# Designing a minibinder against an archaeal SprT-like protein

The target was a SprT-like domain-containing protein from Archaea.

Target sequence: MRDDEWLNQRFEQIWQLFFPDVEKKNIAIRWKGHWKNKFGHITTKKDRTTEIAINKIFQNLEVPEDVIKLTIAHEIVHYSHGFHSHLPRKYRHPHKGGVVDKDLKTRGFSYMLKKEKEWQKAEWYNLYREITAQRKANQPTSKVINKKNLLTYFKL

Starting binder: MKIFIETDNESLARRKYRKLKKELKDDGFGFLDVILKKNKDGKTYTIIIENPNPVEDESDIRQYNEILKVVRSVLAQ

Predicted starting complex, target first:
Amino acid sequence: MRDDEWLNQRFEQIWQLFFPDVEKKNIAIRWKGHWKNKFGHITTKKDRTTEIAINKIFQNLEVPEDVIKLTIAHEIVHYSHGFHSHLPRKYRHPHKGGVVDKDLKTRGFSYMLKKEKEWQKAEWYNLYREITAQRKANQPTSKVINKKNLLTYFKL
Amino acid sequence: MKIFIETDNESLARRKYRKLKKELKDDGFGFLDVILKKNKDGKTYTIIIENPNPVEDESDIRQYNEILKVVRSVLAQ
């Protein structure tokens, strides 16, 4: 299993190699979640630090390293565009117009983008189901009590 | 986590549904399931916005509140 040290080493390597022009300030990375439909995300914590979270399923060695590296790079692009960071806001809508993928391609991630898409189509959902089944078998119902149900209703 | 939006106006429901899908995706919430359904009464419509991922910590609650801000903005238009 990939640990926190592995993740931090890859985070530093990706930043140094592909984002040397981007000032790195008040940002940390961690493993989080067991998400079906999300590989990573970026947010601002209460103390105003930036947090990148990478899907904990990617701790499994069956997930290609390049998928994780690309996911990290994707979130660093958001940071570089001023999204959840100290840098000037570049885009009002962080995903509109494919701006993240365009930036990733100019930084040299075109091959990884292609391979990640192929892997996601071919492998991801089978792996997700397998790991989720193993996790359910190894973690009794006591884990369920950590869930919160948030509901909001609107009438138009 | 679920958000329900109900109306008796089909045209309004369809317009808000399309706008919600687009604006949520553009703002980084493309992982959400956005569903439009006609209710059993045959007269009203519900848009359901669902986060399939469970709440694990406070950052998930902050994310839910960010999603609500986008939804309120679209509904006010």

All structures and effects described here came from computation, and none was measured by experiment.

## A binder loop and the paired strand

The first candidate, N53D, showed better predicted binding and became the best design so far. This binder loop residue still rested against target W35, but traded a hydrogen bond to target N37 for one to the backbone of K36. Binder P52 also came to touch K36. A negative charge plausibly suited this lysine-rich target loop.

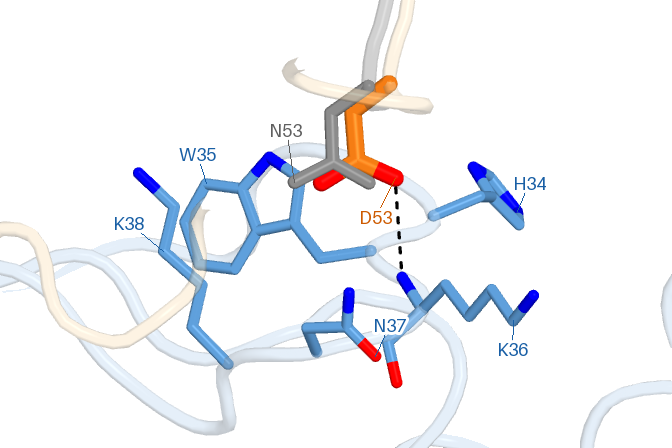
N53D beside target W35, K36 and N37, with the old side chain gray, the new one orange and target residues blue. The close-ups each come from a single predicted structure, whose polar contacts are dashed; the discussion ignores those that don't recur across predictions.

For E6V, the prediction was no effect on binding, and it was not kept. Position 6, in the binder's first strand, hydrogen-bonded to target F154 and L156 through backbone atoms, which valine supplied just as glutamate had.

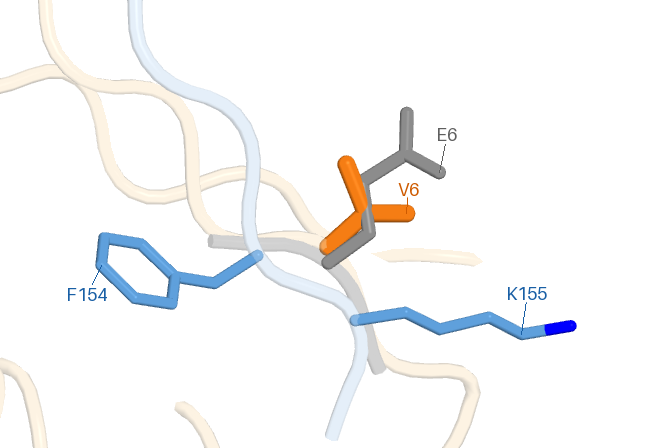
E6V beside target F154 and K155.

F4M, in the same strand, likely made the binder neither tighter nor looser than the best design so far, and was set aside. Methionine kept the backbone bonds to target T152 and F154 but lay against L151 instead of Y153. Binder E6 took up contact with Y153, perhaps compensating for the missing ring.

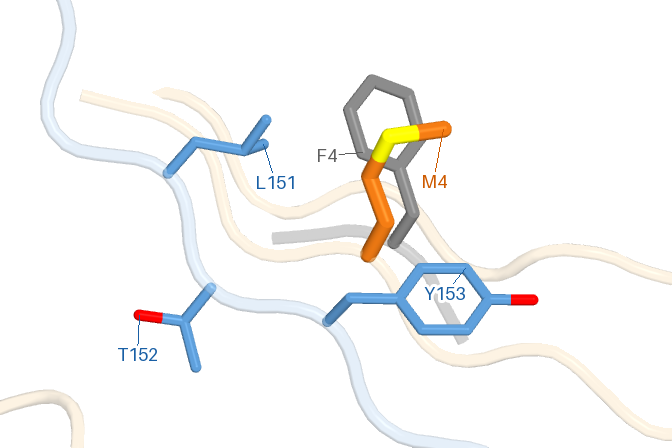
F4M beside target L151, T152 and Y153.

## Contacts with the target's loops and tail

With D33E, in the binder's second strand, predicted affinity appeared higher than that of the best design so far, and the replacement was carried forward. Aspartate had hydrogen-bonded to target N37. Glutamate kept that bond and added a salt bridge to target K36, probably because its extra methylene brought the charge within reach.

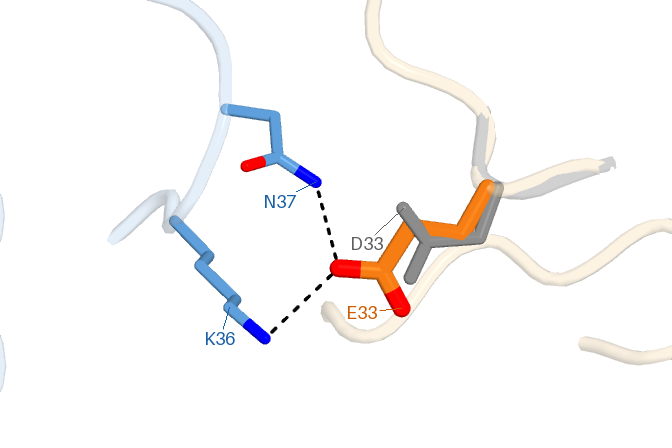
D33E beside target K36 and N37.

D26Y+P52E+A76K merited a look because it improved predicted binding, and all three replacements were kept. Tyrosine in the binder's first helix preserved the contacts with target H95 and K96 and added packing against H93. Loop position 52 let go of target K36, while position 76 in the second helix had no steady contact before or after. Binder E56 gained a salt bridge to target K32, although binder E33 lost its bond to target N37. The gain could not be assigned to any one replacement.

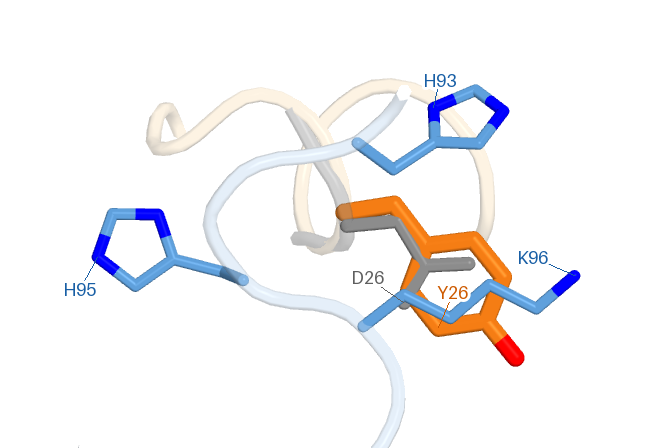
D26Y beside target H93, H95 and K96.

Put simply, L75Y was predicted to make the binder stick less tightly, so leucine stayed. In the second helix, leucine had nestled against target F154 and L156. Tyrosine retained those contacts, touched target K155 and hydrogen-bonded to its backbone. The added contacts did not explain the loss, though a bulky, polar-tipped ring may have fitted this hydrophobic patch less well.

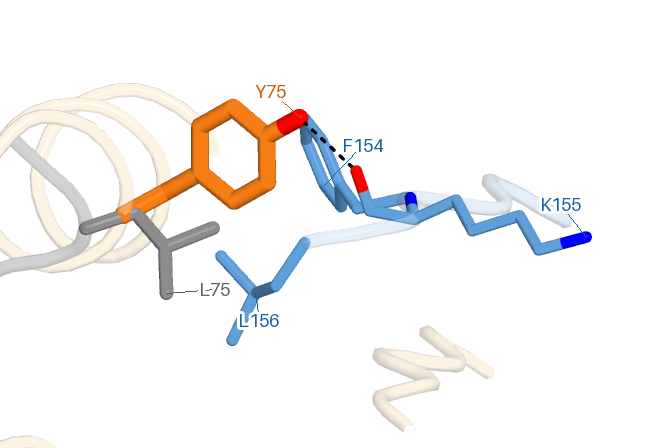
L75Y beside target F154, K155 and L156.

The K16F+D27Q+S59E candidate showed essentially unchanged predicted binding and was not adopted. In the first helix, F16 pressed on target L156, which lysine had only grazed, while binder L12 lost that contact. Q27 gave up the hydrogen bond to target H93, and binder Y26 lost contacts with H93 and H95. In the second helix, E59 formed salt bridges with target R30 and K32 but approached target E51. Gains and losses may have cancelled.

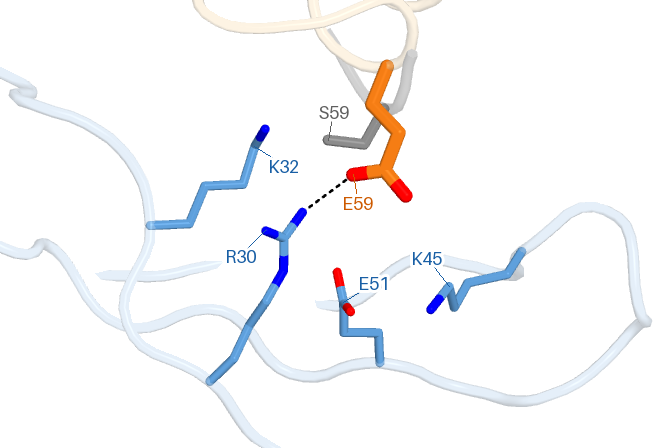
S59E beside target R30, K32, K45 and E51.

## The acidic stretch and the binder's sheet

For E58R, the computed verdict was no effect, and glutamate was retained. Arginine at this position in the second helix abandoned the salt bridge to target K46 and found no steady partner. That even a charge reversal was tolerated suggested the bridge contributed little.

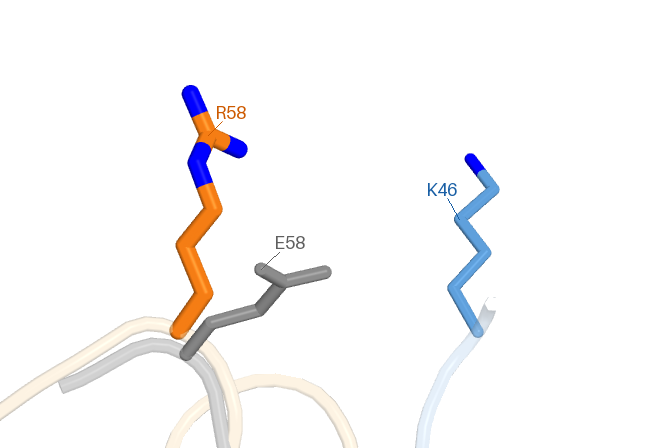
E58R beside target K46.

E56A, in the preceding loop, likely made the binder looser than the best design so far, and was rejected. Glutamate had formed salt bridges with target K32 and K56, touched target G33 and hydrogen-bonded to its backbone. Alanine, short and uncharged, kept none of this. A new hydrogen bond from binder S59 to target K32 apparently could not replace such a well-connected carboxylate.

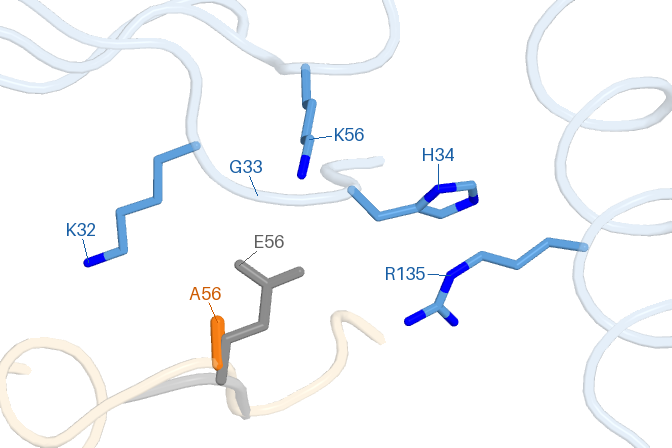
E56A beside target K32, G33, H34 and K56.

The predicted affinity of the F4Y candidate seemed the same as that of the best design so far, so phenylalanine remained. Tyrosine preserved the strand's backbone bonds and the packing on target Y153, and took over contact with target L151 from binder K2. As with methionine, the backbone pairing appeared to matter more than the exact side chain.

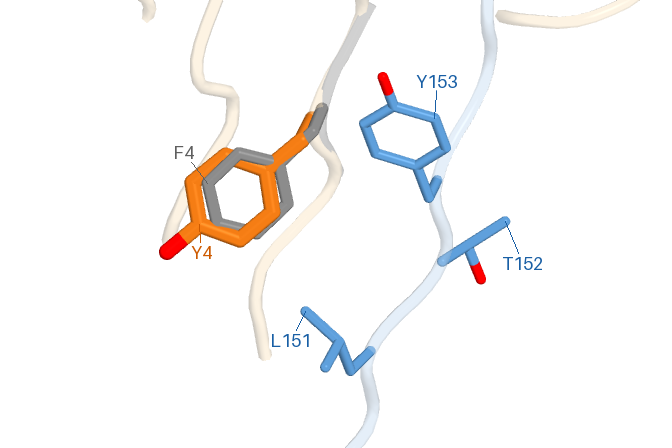
F4Y beside target L151, T152 and Y153.

S59E alone was instructive because it did not move predicted binding, and it was left out. Serine had only brushed target R30 and K32, whereas glutamate formed salt bridges with both. However, it again lay near the like charge of target E51. Binder E56 also lost its bridge to target K32, and binder Q63 its bond to target K38. Repulsion and displaced contacts may have offset the new attraction.

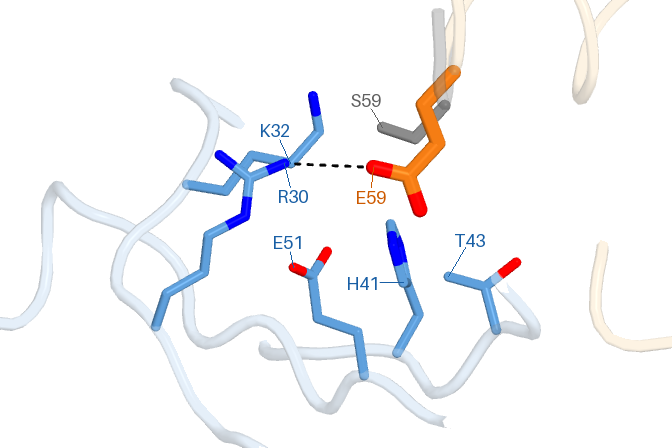
S59E beside target R30, K32 and E51.

In plain terms, N51D was predicted to leave the binder sticking just as before, and it was not kept. Neither side chain at this position in the third strand made steady contact with the target. The exchange that had helped at binder position 53 found no partner here.

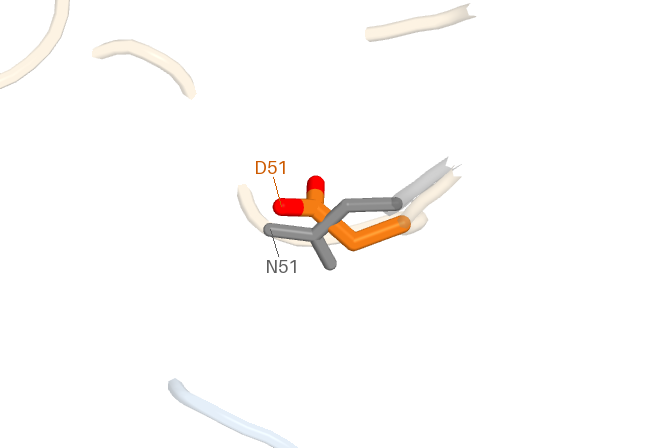
N51D, with no target residue close enough to be drawn.

## Across the binding face and its edges

The K2F+D27P+E58D candidate showed far poorer predicted binding and was discarded. F2 kept the first strand's backbone bonds to target L150 and T152, but P27 lost the hydrogen bond to target H93, and D58 the salt bridge to target K46. The binder shifted on the target: its Y26 left H93, H95 and K96, while its F29 settled against target F39 and T71. Proline, which lacks a backbone amide hydrogen, may have distorted the end of the first helix, but it was not tested alone.

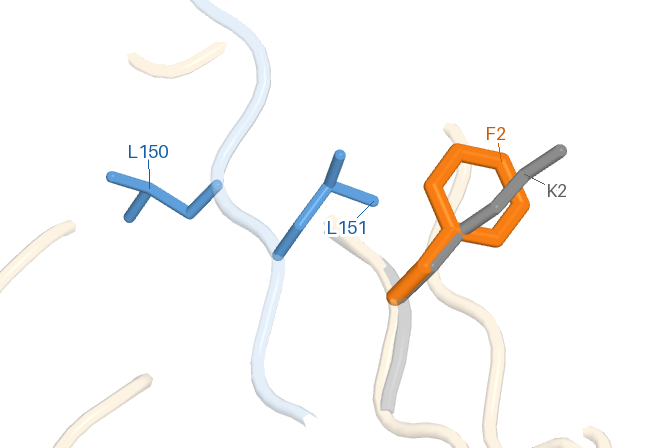
K2F beside target L150 and L151, with the old binder laid onto the new pose.

For I3L+Y26E+Q63Y, the prediction was unfavorable, and none of the replacements was retained. In the first strand, L3 only skimmed target F154, where isoleucine had packed. E26 kept the same target partners as tyrosine. In the second helix, Y63 exchanged hydrogen bonds to target K38 and H41 for packing on H41 and T43, and binder Y64 lost its hydrogen bonds to target L151 and T152. These losses could have explained the decline, but the responsible replacement was not isolated.

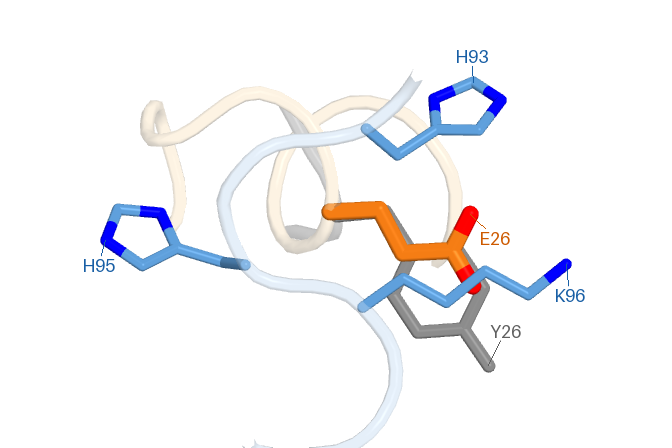
Y26E beside target H93, H95 and K96.

E66Q likely made the binder neither tighter nor looser than the best design so far, and was passed over. This position in the second helix had no steady target contact with either residue, so removing its charge broke no interaction.

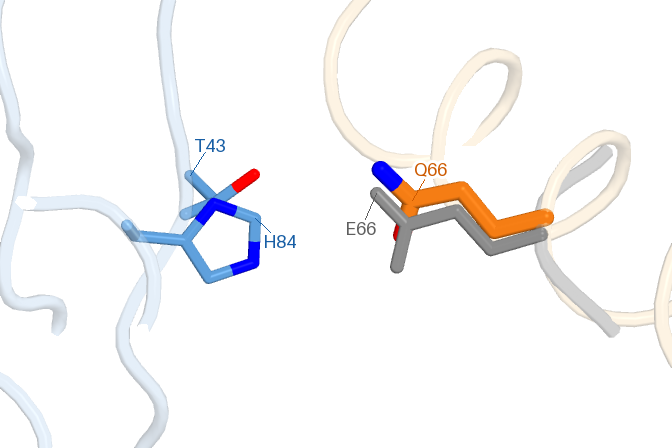
E66Q near target T43 and H84.

With K2L, predicted affinity again appeared to match that of the best design so far, and lysine stayed. Leucine preserved the backbone bonds to target L150 and T152 and the packing on L151, while binder F4 swapped target Y153 for L151. The positive charge at this strand position seemed dispensable.

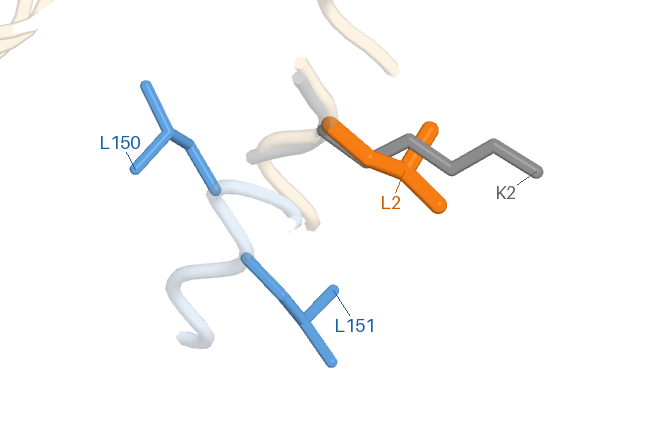
K2L beside target L150 and L151.

E66K was informative in that it did not shift predicted binding, and it was not adopted. Lysine just brushed target T43, where glutamate had made no steady contact. Elsewhere, hydrogen bonds to target K38, H93 and H95 disappeared, and binder T7 met target L156, with no evident net effect. Position 66 thus tolerated negative, neutral and positive side chains.

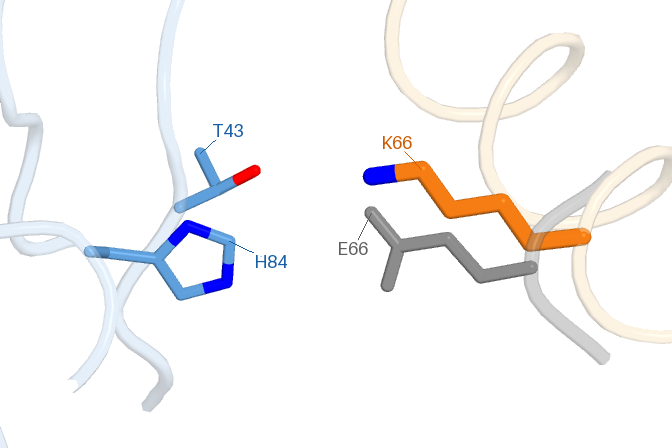
E66K near target T43 and H84.

Simply put, V34Y was predicted to leave the binder sticking as tightly as before, and valine was retained. Neither residue in this second-strand position steadily touched the target, so the larger ring had little to offer.

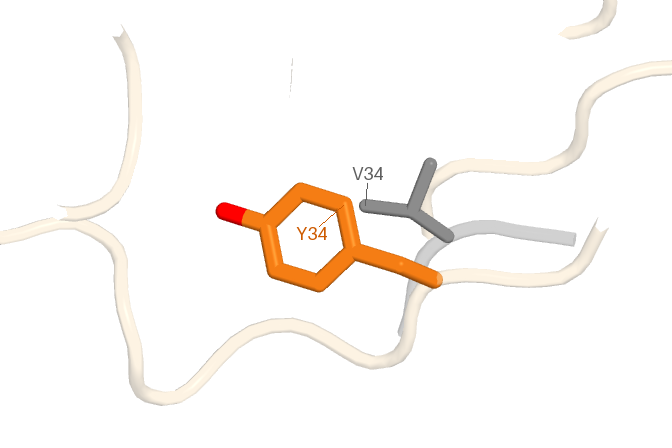
V34Y, with no target residue close enough to be drawn.

## What the target wanted from a binder

The best design overall carried D26Y+D33E+P52E+N53D+A76K. Its predicted binding was far better than that of the starting binder, and its interface was modelled with confidence.

Final binder: MKIFIETDNESLARRKYRKLKKELKYDGFGFLEVILKKNKDGKTYTIIIENEDPVEDESDIRQYNEILKVVRSVLKQ

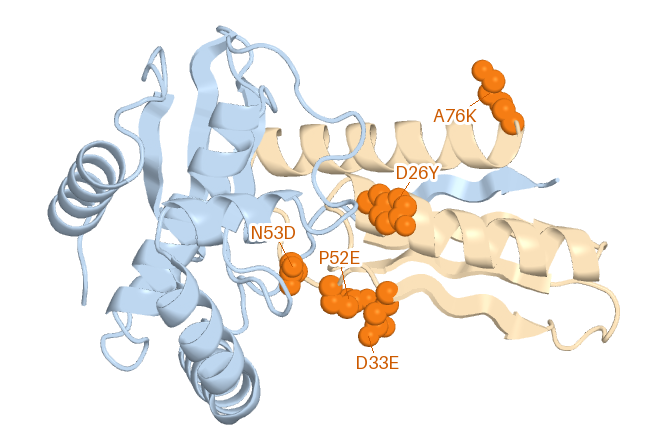
The final complex, with the target pale blue, the binder pale orange and the side chains that differ from the start as orange spheres.

The predictions favored a binder strand paired with the target's C-terminal strand through the backbone of positions 2, 4 and 6, whose side chains tolerated the individual replacements tried. Beside it, binder I3, I5, L12, L68, V71 and L75 formed a hydrophobic surface for target F154 and L156, and binder Y64 hydrogen-bonded to target L151 and T152. Most of these residues were never varied, but leucine was preferred to tyrosine at 75.

The predictions also favored well-placed acids facing the target's basic region: binder E33 and D53 at the loop around target K36, and binder E56 between target K32 and K56. Binder D57 and D60 added untested salt bridges nearby. Extra charge at 51 or 59 brought no computed gain, and the charge at 58 or 66 mattered little. Binder Y26 and D27 met the target's H93 to K96 loop, although their individual contributions remained unresolved.

The predictions argued against removing the carboxylate at 56 or placing tyrosine at 75. Less certainly, because the evidence came from combined replacements, they discouraged proline at 27 and changes that disturbed the packing of I3 or the hydrogen bonds of Y64.